Mutations tried one after another in a minibinder against COP9 signalosome complex subunit 8

The target is subunit 8 of the COP9 signalosome complex from Thoracicalcarea, possibly a single domain of it, with the sequence MLADLESTRKELEKEELSAPDGVAPSEVYSKLMACYLLENDLCSAKFLWKRAPASAKETDGPLGRLWSVGQKLWTKDFPATYSVLRGEWPDYLQKAVSELEGVIRERVLTLVSRAYTSITLTDLAAFAGVSADQVAAVARERGWSVDGAVVGPKPAPPVIHGATNCEKTLAVLTQYVSFLEN
The binder is a 70-residue minibinder, and its starting sequence is SPPPPSSLEEAAEKFGPLVLRFGTALLVSKNDDDDDDEDTIIIKKIMDKLSDKPEMKDVFKRAEKIAKNQ

Computed backbone of the complex, before any changes:
């Protein structure tokens, strides 16, 4: 799914756009939300939630549950994301949700490596969504120090993206329109 | 042969689907005031500017229709 993520997202966006009366099947919105979360595009995820029809927003439905993961990522409540992701999901989302857990874990570990000079095993395990024994092994494999119950992360080079693709495109369109007017 | 497209018309065709998705979202959530973070504010300003453009009229009419179907 990650290898074809952009293509899959664009196909789903096209399917949404082509839907009769602008309302696609509920699974289109859920798949698209998963794509935005996998791309770490929380702005697009938020605007998808805003535009989705009430029929796709059923209580405890997959779209709302995916959006709750997005909200927790927005507030950096990383331990809470794993609880949601490990619930039951329709077959068509199983692979995406499994990939999302791994992607979130990697992003969180990278964030910790840049933000902490030391962190407890308990806190690191919670942030990574694994047991203390498992996270100690992960830390050692990444070259981090593990001294009793305290982990010393080694900084990884940051992969920093600015505004989302949606924000950049709209800003360029707005600048272009303003230039033509003036 | 067809007339040369304007640069604004070409931009509207290229970005129309994105404008439709953000415009629909803002129309559906019009009474939801809790989301005024910086990104939402920027997108509201861009959509306000675009809503006055004749090239975007059909896109915003479609967004209104979709919002009414919610």
């Amino acid at each position: 799914m990650l290898a074809d993520l952009e293509s899959t997202r664009k196909e789903l966006e096209k399917e949404e756009l082509s839907a009769p009366d602008g309302v696609a099947p509920s699974e289109v919105y859920s798949k698209l939300m998963a794509c935005y979360l996998l791309e770490n595009d929380l702005c697009s995820a938020k605007f998808l939630w805003k535009r989705a029809p009430a029929s796709a927003k059923e209580t405890d439905g997959p779209l709302g549950r995916l959006w709750s993961v997005g909200q927790k990522l927005w507030t950096k409540d990383f331990p809470a994301t794993y609880s949601v992701l490990r619930g039951e999901w329709p077959d068509y989302l199983q692979k995406a949700v499994s990939e999302l857990e791994g992607v979130i874990r990697e992003r969180v570990l990278t964030l910790v490596s840049r933000a902490y000079t030391s962190i407890t095993l308990t806190d690191l395990a919670a942030f990574a969504g694994v047991s203390a024994d498992q996270v100690a092994a992960v830390a050692r494999e990444r070259g981090w120090s593990v001294d009793g119950a305290v982990v010393g992360p080694k900084p990884a080079p940051p992969v920093i993206h600015g505004a989302t693709n949606c924000e950049k495109t709209l800003a360029v369109l707005t600048q272009y329109v303003s230039f033509l007017e003036n | 042969s067809p007339p040369p497209p304007s640069s604004l018309e070409e931009a509207a065709e290229k970005f129309g689907p994105l404008v439709l998705r953000f415009g629909t979202a803002l129309l559906v959530s019009k009474n939801d005031d809790d989301d005024d973070d910086e990104d939402t504010i920027i997108i509201k300003k861009i959509m306000d500017k675009l809503s006055d453009k004749p090239e975007m009229k059909d896109v915003f009419k479609r967004a209104e229709k979709i919002a009414k179907n919610q």
None of these binders has been made or tested; the structures and the effects on binding are all computed.

The first step took the starting design as the parent sequence, meaning the best design so far, and made one mutation, alanine 25 to methionine. Ala25 sits in the binder's first helix, where its small side chain lay against Phe47, Lys50 and Arg51 of the target. The interface with the target after this mutation was predicted to be much less stable, so the starting design remained the parent. The model gave no pose reliable enough to read new contacts from. A likely reason is size: methionine is much bulkier than alanine, and there may be little room for it here.

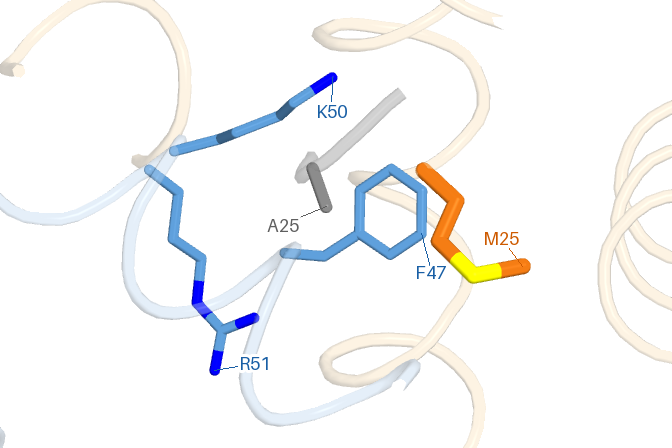
Close-up of alanine 25 to methionine, with the old side chain in gray, the new one in orange and the target's Phe47, Lys50 and Arg51 in blue. Here and below, any dashes link polar atoms that lie close in one sampled model; the text counts only contacts that most of the models share.

The next step was serine 7 to lysine, in the loop ahead of the first helix. Ser7 had no lasting contact with the target. As a result of the mutation, affinity toward the target was predicted to be gained, by a clear but not large amount, and the lysine variant became the parent sequence. Lys7 now rested against the target's Phe179. The long hydrocarbon part of lysine probably helps, since it can reach a surface that serine is too short to touch.

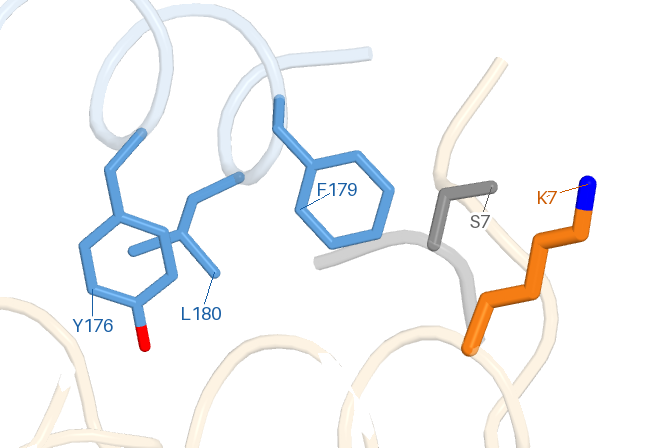
Close-up of serine 7 to lysine, with the target's Tyr176, Phe179 and Leu180.

Four mutations then came together: proline 2 to glutamine, leucine 20 to proline, leucine 50 to proline and isoleucine 66 to leucine. In the parent, Pro2 in the leading loop only grazed the target's Asn182, and Leu20 in helix 1 made a similarly light contact with Leu17. Leu50 in helix 2 was held against the target's Tyr176 and Val177, and Ile66 in helix 3 against its Gly22. The variant with all four was predicted to be a far weaker binder than the parent sequence, which was kept. No trustworthy pose emerged. Proline tends to break helices, and two were placed inside helices, which may explain the result, though the four effects cannot be separated.

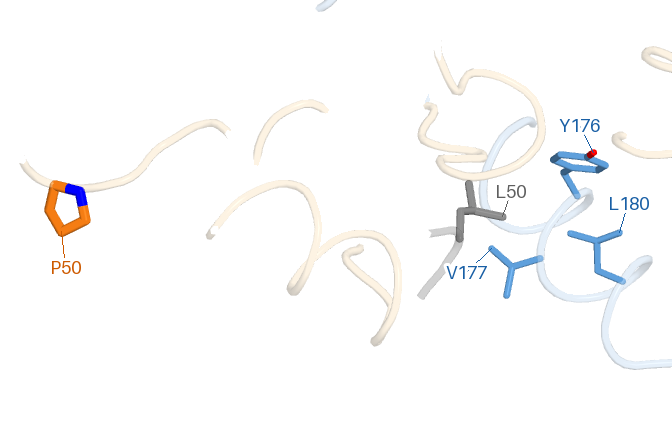
Close-up of leucine 50 to proline, the variant laid onto the earlier design's pose, with the target's Tyr176, Val177 and Leu180.

Another group of four followed: lysine 7 back to serine, leucine 8 to proline, asparagine 31 to aspartate and methionine 47 to leucine. Lys7 touched the target's Phe179, Leu8 at the start of helix 1 lightly touched Phe179 and Leu180, Asn31 in a loop touched nothing steadily, and Met47 in helix 2 lay on Leu173. The interface with the target after these mutations was predicted to be about as stable as before, and the parent was unchanged. The binder shifted on the target. Ser7 and Pro8 had no steady contact, but the binder's Pro4 and Pro5 now reached Tyr176, and Pro4 also Phe179, while Ala11 and Pro17 let go of their target residues. Leu47 still met Leu173. Gains and losses may simply have offset each other.

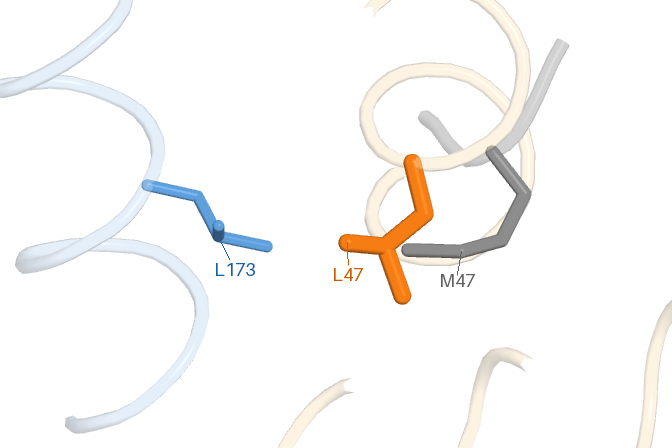
Close-up of methionine 47 to leucine, with the target's Leu173.

Isoleucine 43 to tyrosine was tried alone. Ile43, in helix 2, was buried against the target's Phe47 and Leu170. As a result of the mutation, affinity toward the target was predicted to be lost, plainly though not drastically, and the parent sequence stayed. Yet Tyr43 made more contacts than isoleucine had: it touched Phe47, Cys166, Thr169, Leu170 and Leu173, and hydrogen-bonded to the backbone of Cys166 and Leu170. Elsewhere, Ala11 and Met47 lost their contacts. The listed contacts therefore don't explain the drop; the cost of fitting a larger, more polar side chain is one possibility.

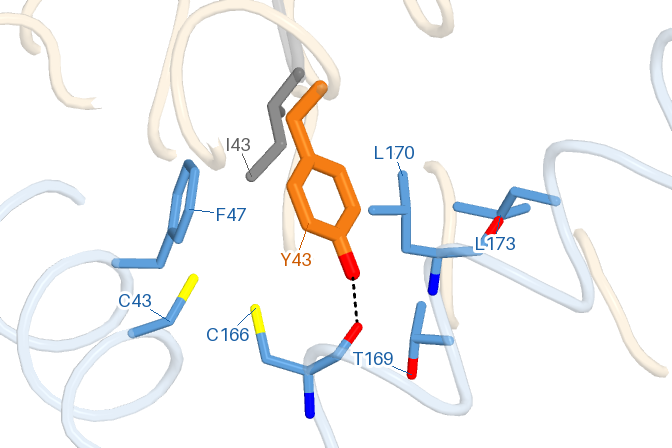
Close-up of isoleucine 43 to tyrosine, with the target's Cys43, Phe47, Cys166, Thr169, Leu170 and Leu173.

The following step changed the last residue of the binder, glutamine 70 to leucine. Gln70 lies in the loop after helix 3 and rested against the target's Pro53. The leucine variant of this binder was predicted to be far weaker than the parent sequence, and it was dropped. The model settled on no dependable pose, so the contacts offer no explanation. The exchange did replace a polar side chain with a greasy one at the chain's end, which may be unfavorable.

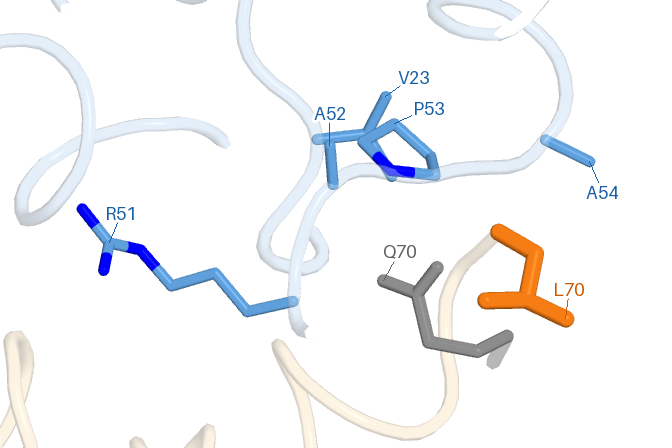
Close-up of glutamine 70 to leucine, with the target's Val23, Arg51, Ala52, Pro53 and Ala54.

Position 50 came up again, this time alone, as leucine 50 to lysine. Leu50 was still lodged against the target's Tyr176 and Val177. The interface with the target after the mutation was predicted to be much less stable, and the parent was retained. Again there was no pose to rely on. The probable reason is that lysine brings a positive charge to a place where leucine had been meeting largely nonpolar surface.

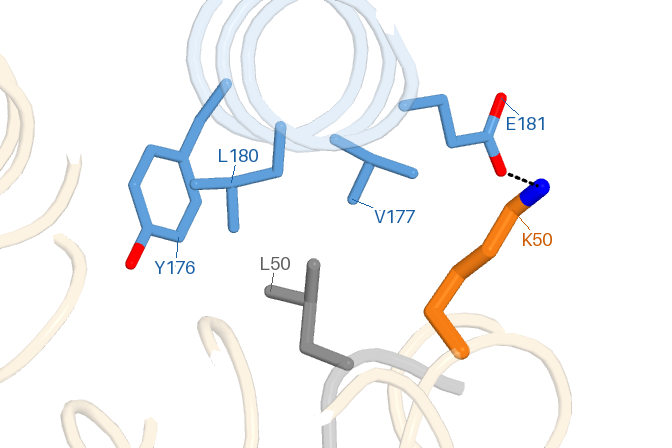
Close-up of leucine 50 to lysine, with the target's Tyr176, Val177, Leu180 and Glu181.

Next was threonine 24 to serine, in helix 1. Thr24 made only slight contact with the target's Arg51. As a result of the mutation, affinity toward the target was predicted to be lost by a large margin, and the parent sequence stood. Ser24 touched Arg51 just as lightly. Other binder residues even gained contacts, including a salt bridge from Asp35 to Lys50 of the target, while Ala11 lost Phe179. These contacts do not account for so large a loss; the only certain difference is that serine lacks threonine's methyl group.

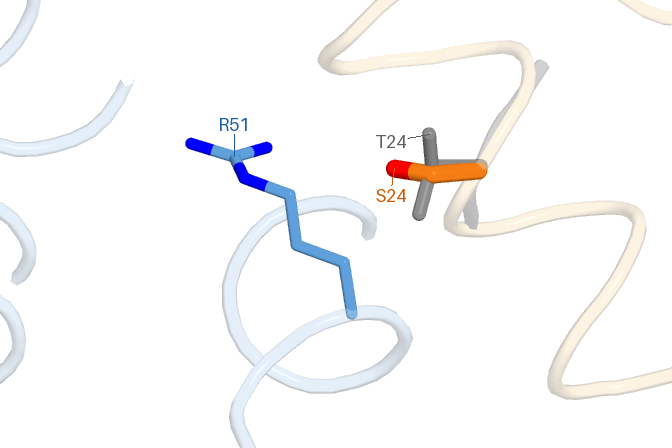
Close-up of threonine 24 to serine, with the target's Arg51.

Leucine 50 to alanine tested the same helix 2 position with a small nonpolar residue. The leucine it replaced touched Tyr176 and Val177 of the target. The alanine variant of this binder was predicted to be much weaker than the parent sequence, which was kept. Once more, no convincing pose resulted. Alanine is nonpolar like leucine but much smaller, so it probably leaves part of this contact unfilled.

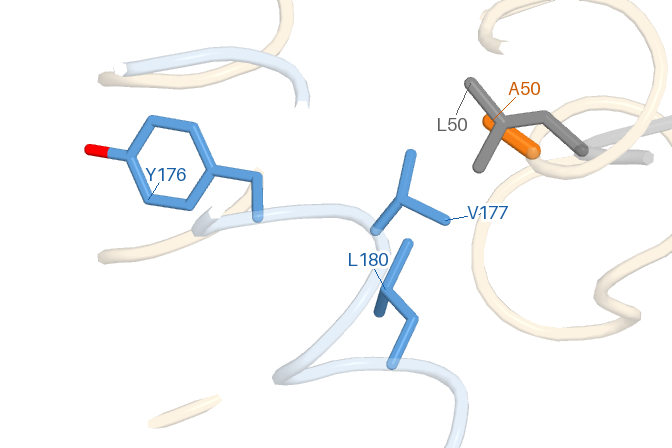
Close-up of leucine 50 to alanine, with the target's Tyr176, Val177 and Leu180.

Threonine 24 to isoleucine returned to helix 1, where Thr24 still only brushed the target's Arg51. The interface with the target after this mutation was predicted to be much more stable, and the isoleucine variant became the new parent sequence. Ile24 lay firmly against Arg51. Nearby, the binder's Phe15 gained Gln175, and Leu20 and Arg21 both gained Leu17, while Pro17 lost Leu17. Isoleucine's larger nonpolar side chain probably covers more of the long arginine side chain.

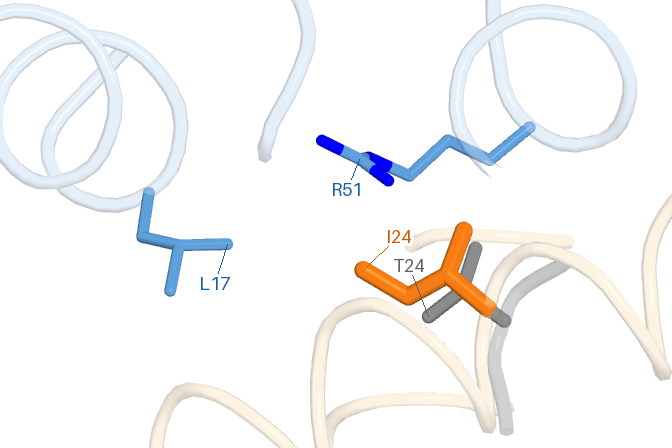
Close-up of threonine 24 to isoleucine, with the target's Leu17 and Arg51.

The next four mutations were phenylalanine 15 to glutamate, leucine 20 to tyrosine, lysine 49 to arginine and glutamate 55 to glutamine. In helix 1, Phe15 touched the target's Val172, Gln175 and Tyr176, and Leu20 touched Leu17. Lys49 in helix 2 lay on Val177 and formed a salt bridge with Glu181, and Glu55 in helix 3 met Leu180. As a result of the four mutations, affinity toward the target was predicted to be lost heavily, and they were not carried forward. The binder shifted. Glu15 kept only Val172, while Tyr20 touched Glu13 and Leu17 and hydrogen-bonded to Glu16 and Arg51. Arg49 kept the salt bridge but not Val177, and Gln55 kept Leu180. A charged residue in place of Phe15 is a plausible culprit, but the group does not isolate it.

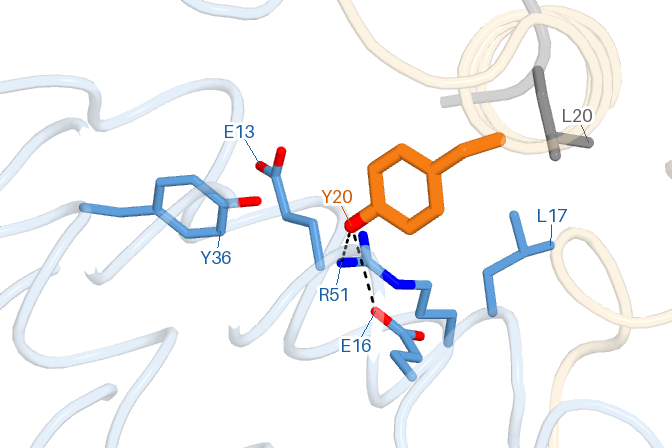
Close-up of leucine 20 to tyrosine, the old binder laid onto the new pose, with the target's Glu13, Glu16, Leu17, Tyr36 and Arg51.

Another combination joined phenylalanine 15 to methionine, serine 29 to tyrosine, isoleucine 43 to leucine and leucine 50 to phenylalanine. Phe15 had the contacts just described, Ser29 in helix 1 touched the target's Lys50, Ile43 touched Phe47, Cys166 and Leu170, and Leu50 touched Tyr176 and Val177. The variant with these four mutations was predicted to be a far weaker binder than the parent sequence, which remained in place. Most direct contacts survived: Met15 exchanged Gln175 for Leu173, Tyr29 kept Lys50, Leu43 lost Cys166, and Phe50 added Leu173. Around them, Leu18, Val19 and Phe22 each lost a contact. Altered side-chain shapes may have disturbed the fit, but no single mutation can be blamed.

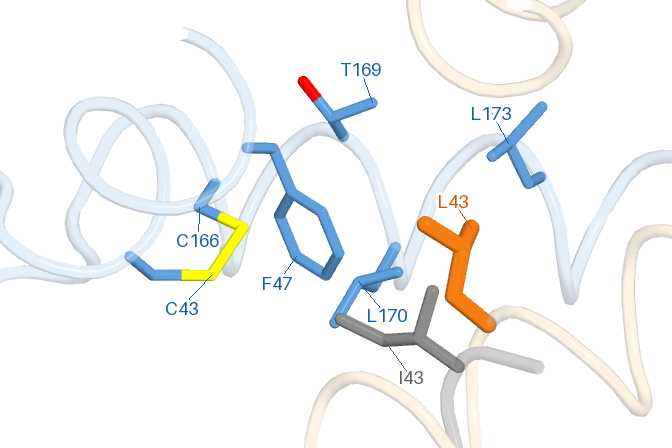
Close-up of isoleucine 43 to leucine, with the target's Cys43, Phe47, Cys166, Thr169, Leu170 and Leu173.

Phenylalanine 15 to leucine was then made alone, with Phe15 again starting on Val172, Gln175 and Tyr176 of the target. The interface with the target after the mutation was predicted to be much less stable, and the parent did not change. Leu15 still touched Val172 and Tyr176 and picked up Leu173, but lost Gln175. Since leucine is also nonpolar, the missing aromatic ring is the likelier cause.

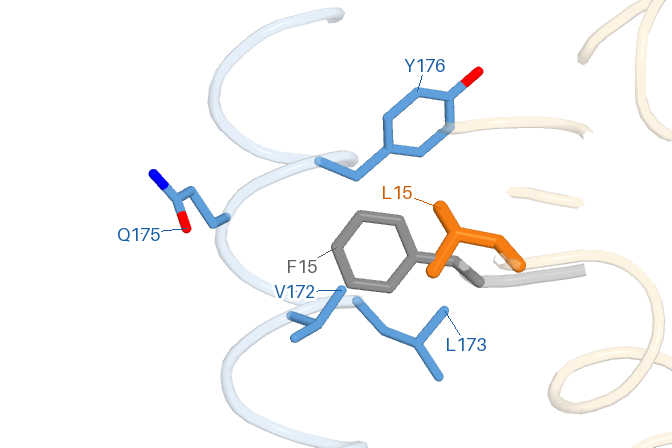
Close-up of phenylalanine 15 to leucine, with the target's Val172, Leu173, Gln175 and Tyr176.

Arginine 62 to methionine was the next mutation. Arg62, in helix 3, hydrogen-bonded to the backbone of the target's Leu17. As a result of the mutation, affinity toward the target was predicted to be lost by a wide margin, and arginine was retained. Met62 had no steady contact with the target. Methionine's nonpolar side chain cannot replace that hydrogen bond, which probably explains much of the loss.

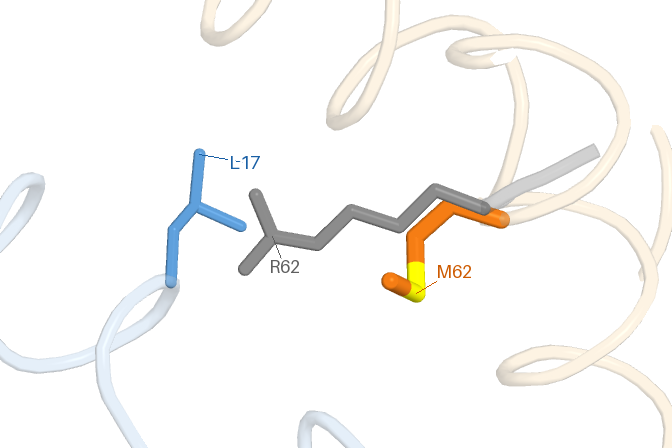
Close-up of arginine 62 to methionine, with the target's Leu17.

Alanine 25 to leucine revisited the position of the first step, where Ala25 still touched Phe47, Lys50 and Arg51 of the target. The leucine variant of this binder was predicted to be far weaker than the parent sequence, and alanine stayed. Leu25 kept Phe47 and Lys50 but lost Arg51, and the binder's Arg21 lost its salt bridge with Glu13. As with methionine, the added bulk is the likely problem.

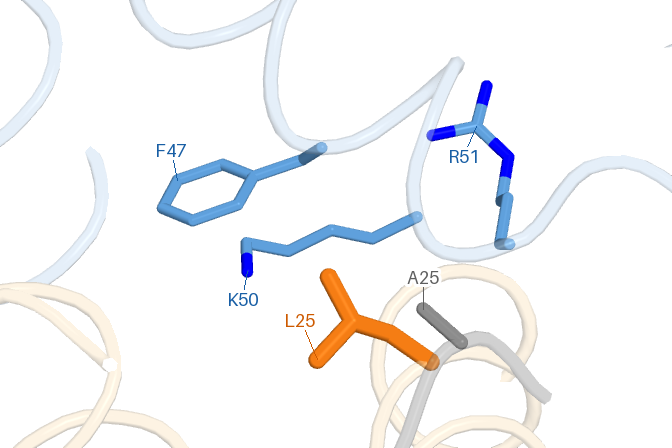
Close-up of alanine 25 to leucine, with the target's Phe47, Lys50 and Arg51.

The following step combined serine 6 to leucine, leucine 20 to glutamine, phenylalanine 22 to leucine and isoleucine 42 to lysine. Ser6, in the leading loop, had no steady contact. In helix 1, Leu20 touched the target's Leu17, and Phe22 touched Cys43, Phe47 and Thr169. Ile42, in helix 2, touched Leu170. The interface with the target after these four mutations was predicted to be more stable, by a clear margin, and all four were carried forward. Leu6 just grazed Phe179, Gln20 and Lys42 kept their contacts, and Leu22 kept Phe47 and gained Leu173. Asp39 also gained a hydrogen bond to the backbone of Cys166, which may have helped, but the credit cannot be divided among the mutations.

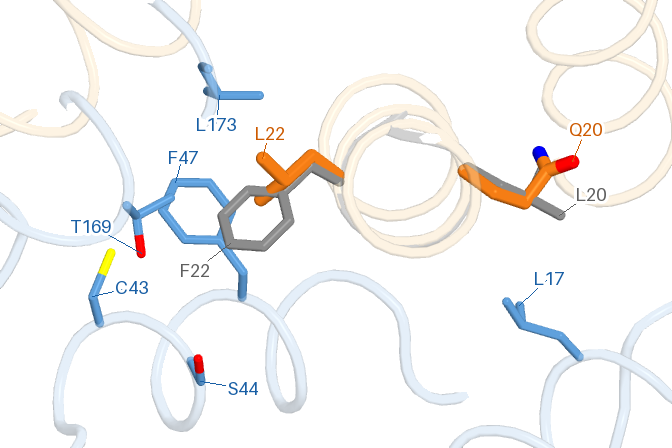
Close-up of phenylalanine 22 to leucine and leucine 20 to glutamine, with the target's Leu17, Cys43, Ser44, Phe47, Thr169 and Leu173.

That last variant was the best design overall, predicted to bind far better than the starting design, and its sequence is SPPPPLKLEEAAEKFGPLVQRLGIALLVSKNDDDDDDEDTIKIKKIMDKLSDKPEMKDVFKRAEKIAKNQ

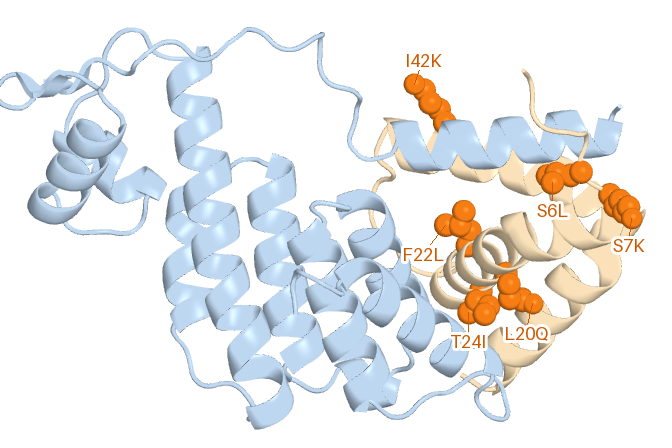
The whole final complex, with the target in pale blue, the binder in pale orange and the side chains that differ from the start as orange spheres.

Taken together, the predictions favor a binder whose first two helices present well-fitted nonpolar side chains to this target. In helix 1, position 15 favors phenylalanine: leucine alone was much worse, and glutamate and methionine did badly within groups. Position 24 favors isoleucine against Arg51, ahead of threonine, with serine far behind. Position 25 should stay small, because both methionine and leucine cost a great deal.

In helix 2, position 50 favors leucine against Tyr176 and Val177. Lysine and alanine each failed there alone, and proline and phenylalanine were in groups that did poorly. Position 43 favors isoleucine over tyrosine; leucine there is doubtful, having been tried only in a losing group.

Polar groups matter in particular places. Arg62 is worth keeping for its hydrogen bond to the backbone of Leu17, and Gln70 is favored over leucine. Lysine at position 7 helped when added, though a group that reversed it fared about the same. Glutamine 20, leucine 22, leucine 6 and lysine 42 are supported only as a set. The salt bridges from the binder's Arg21, Asp37 and Lys53 to the target's Glu13, Lys46 and Glu181 are present in the final model, but no mutation tested those three residues. What the predictions advise against is extra bulk at position 25, charge or a shortened side chain at position 50, and judging a mutation by its number of contacts alone, as tyrosine 43 showed.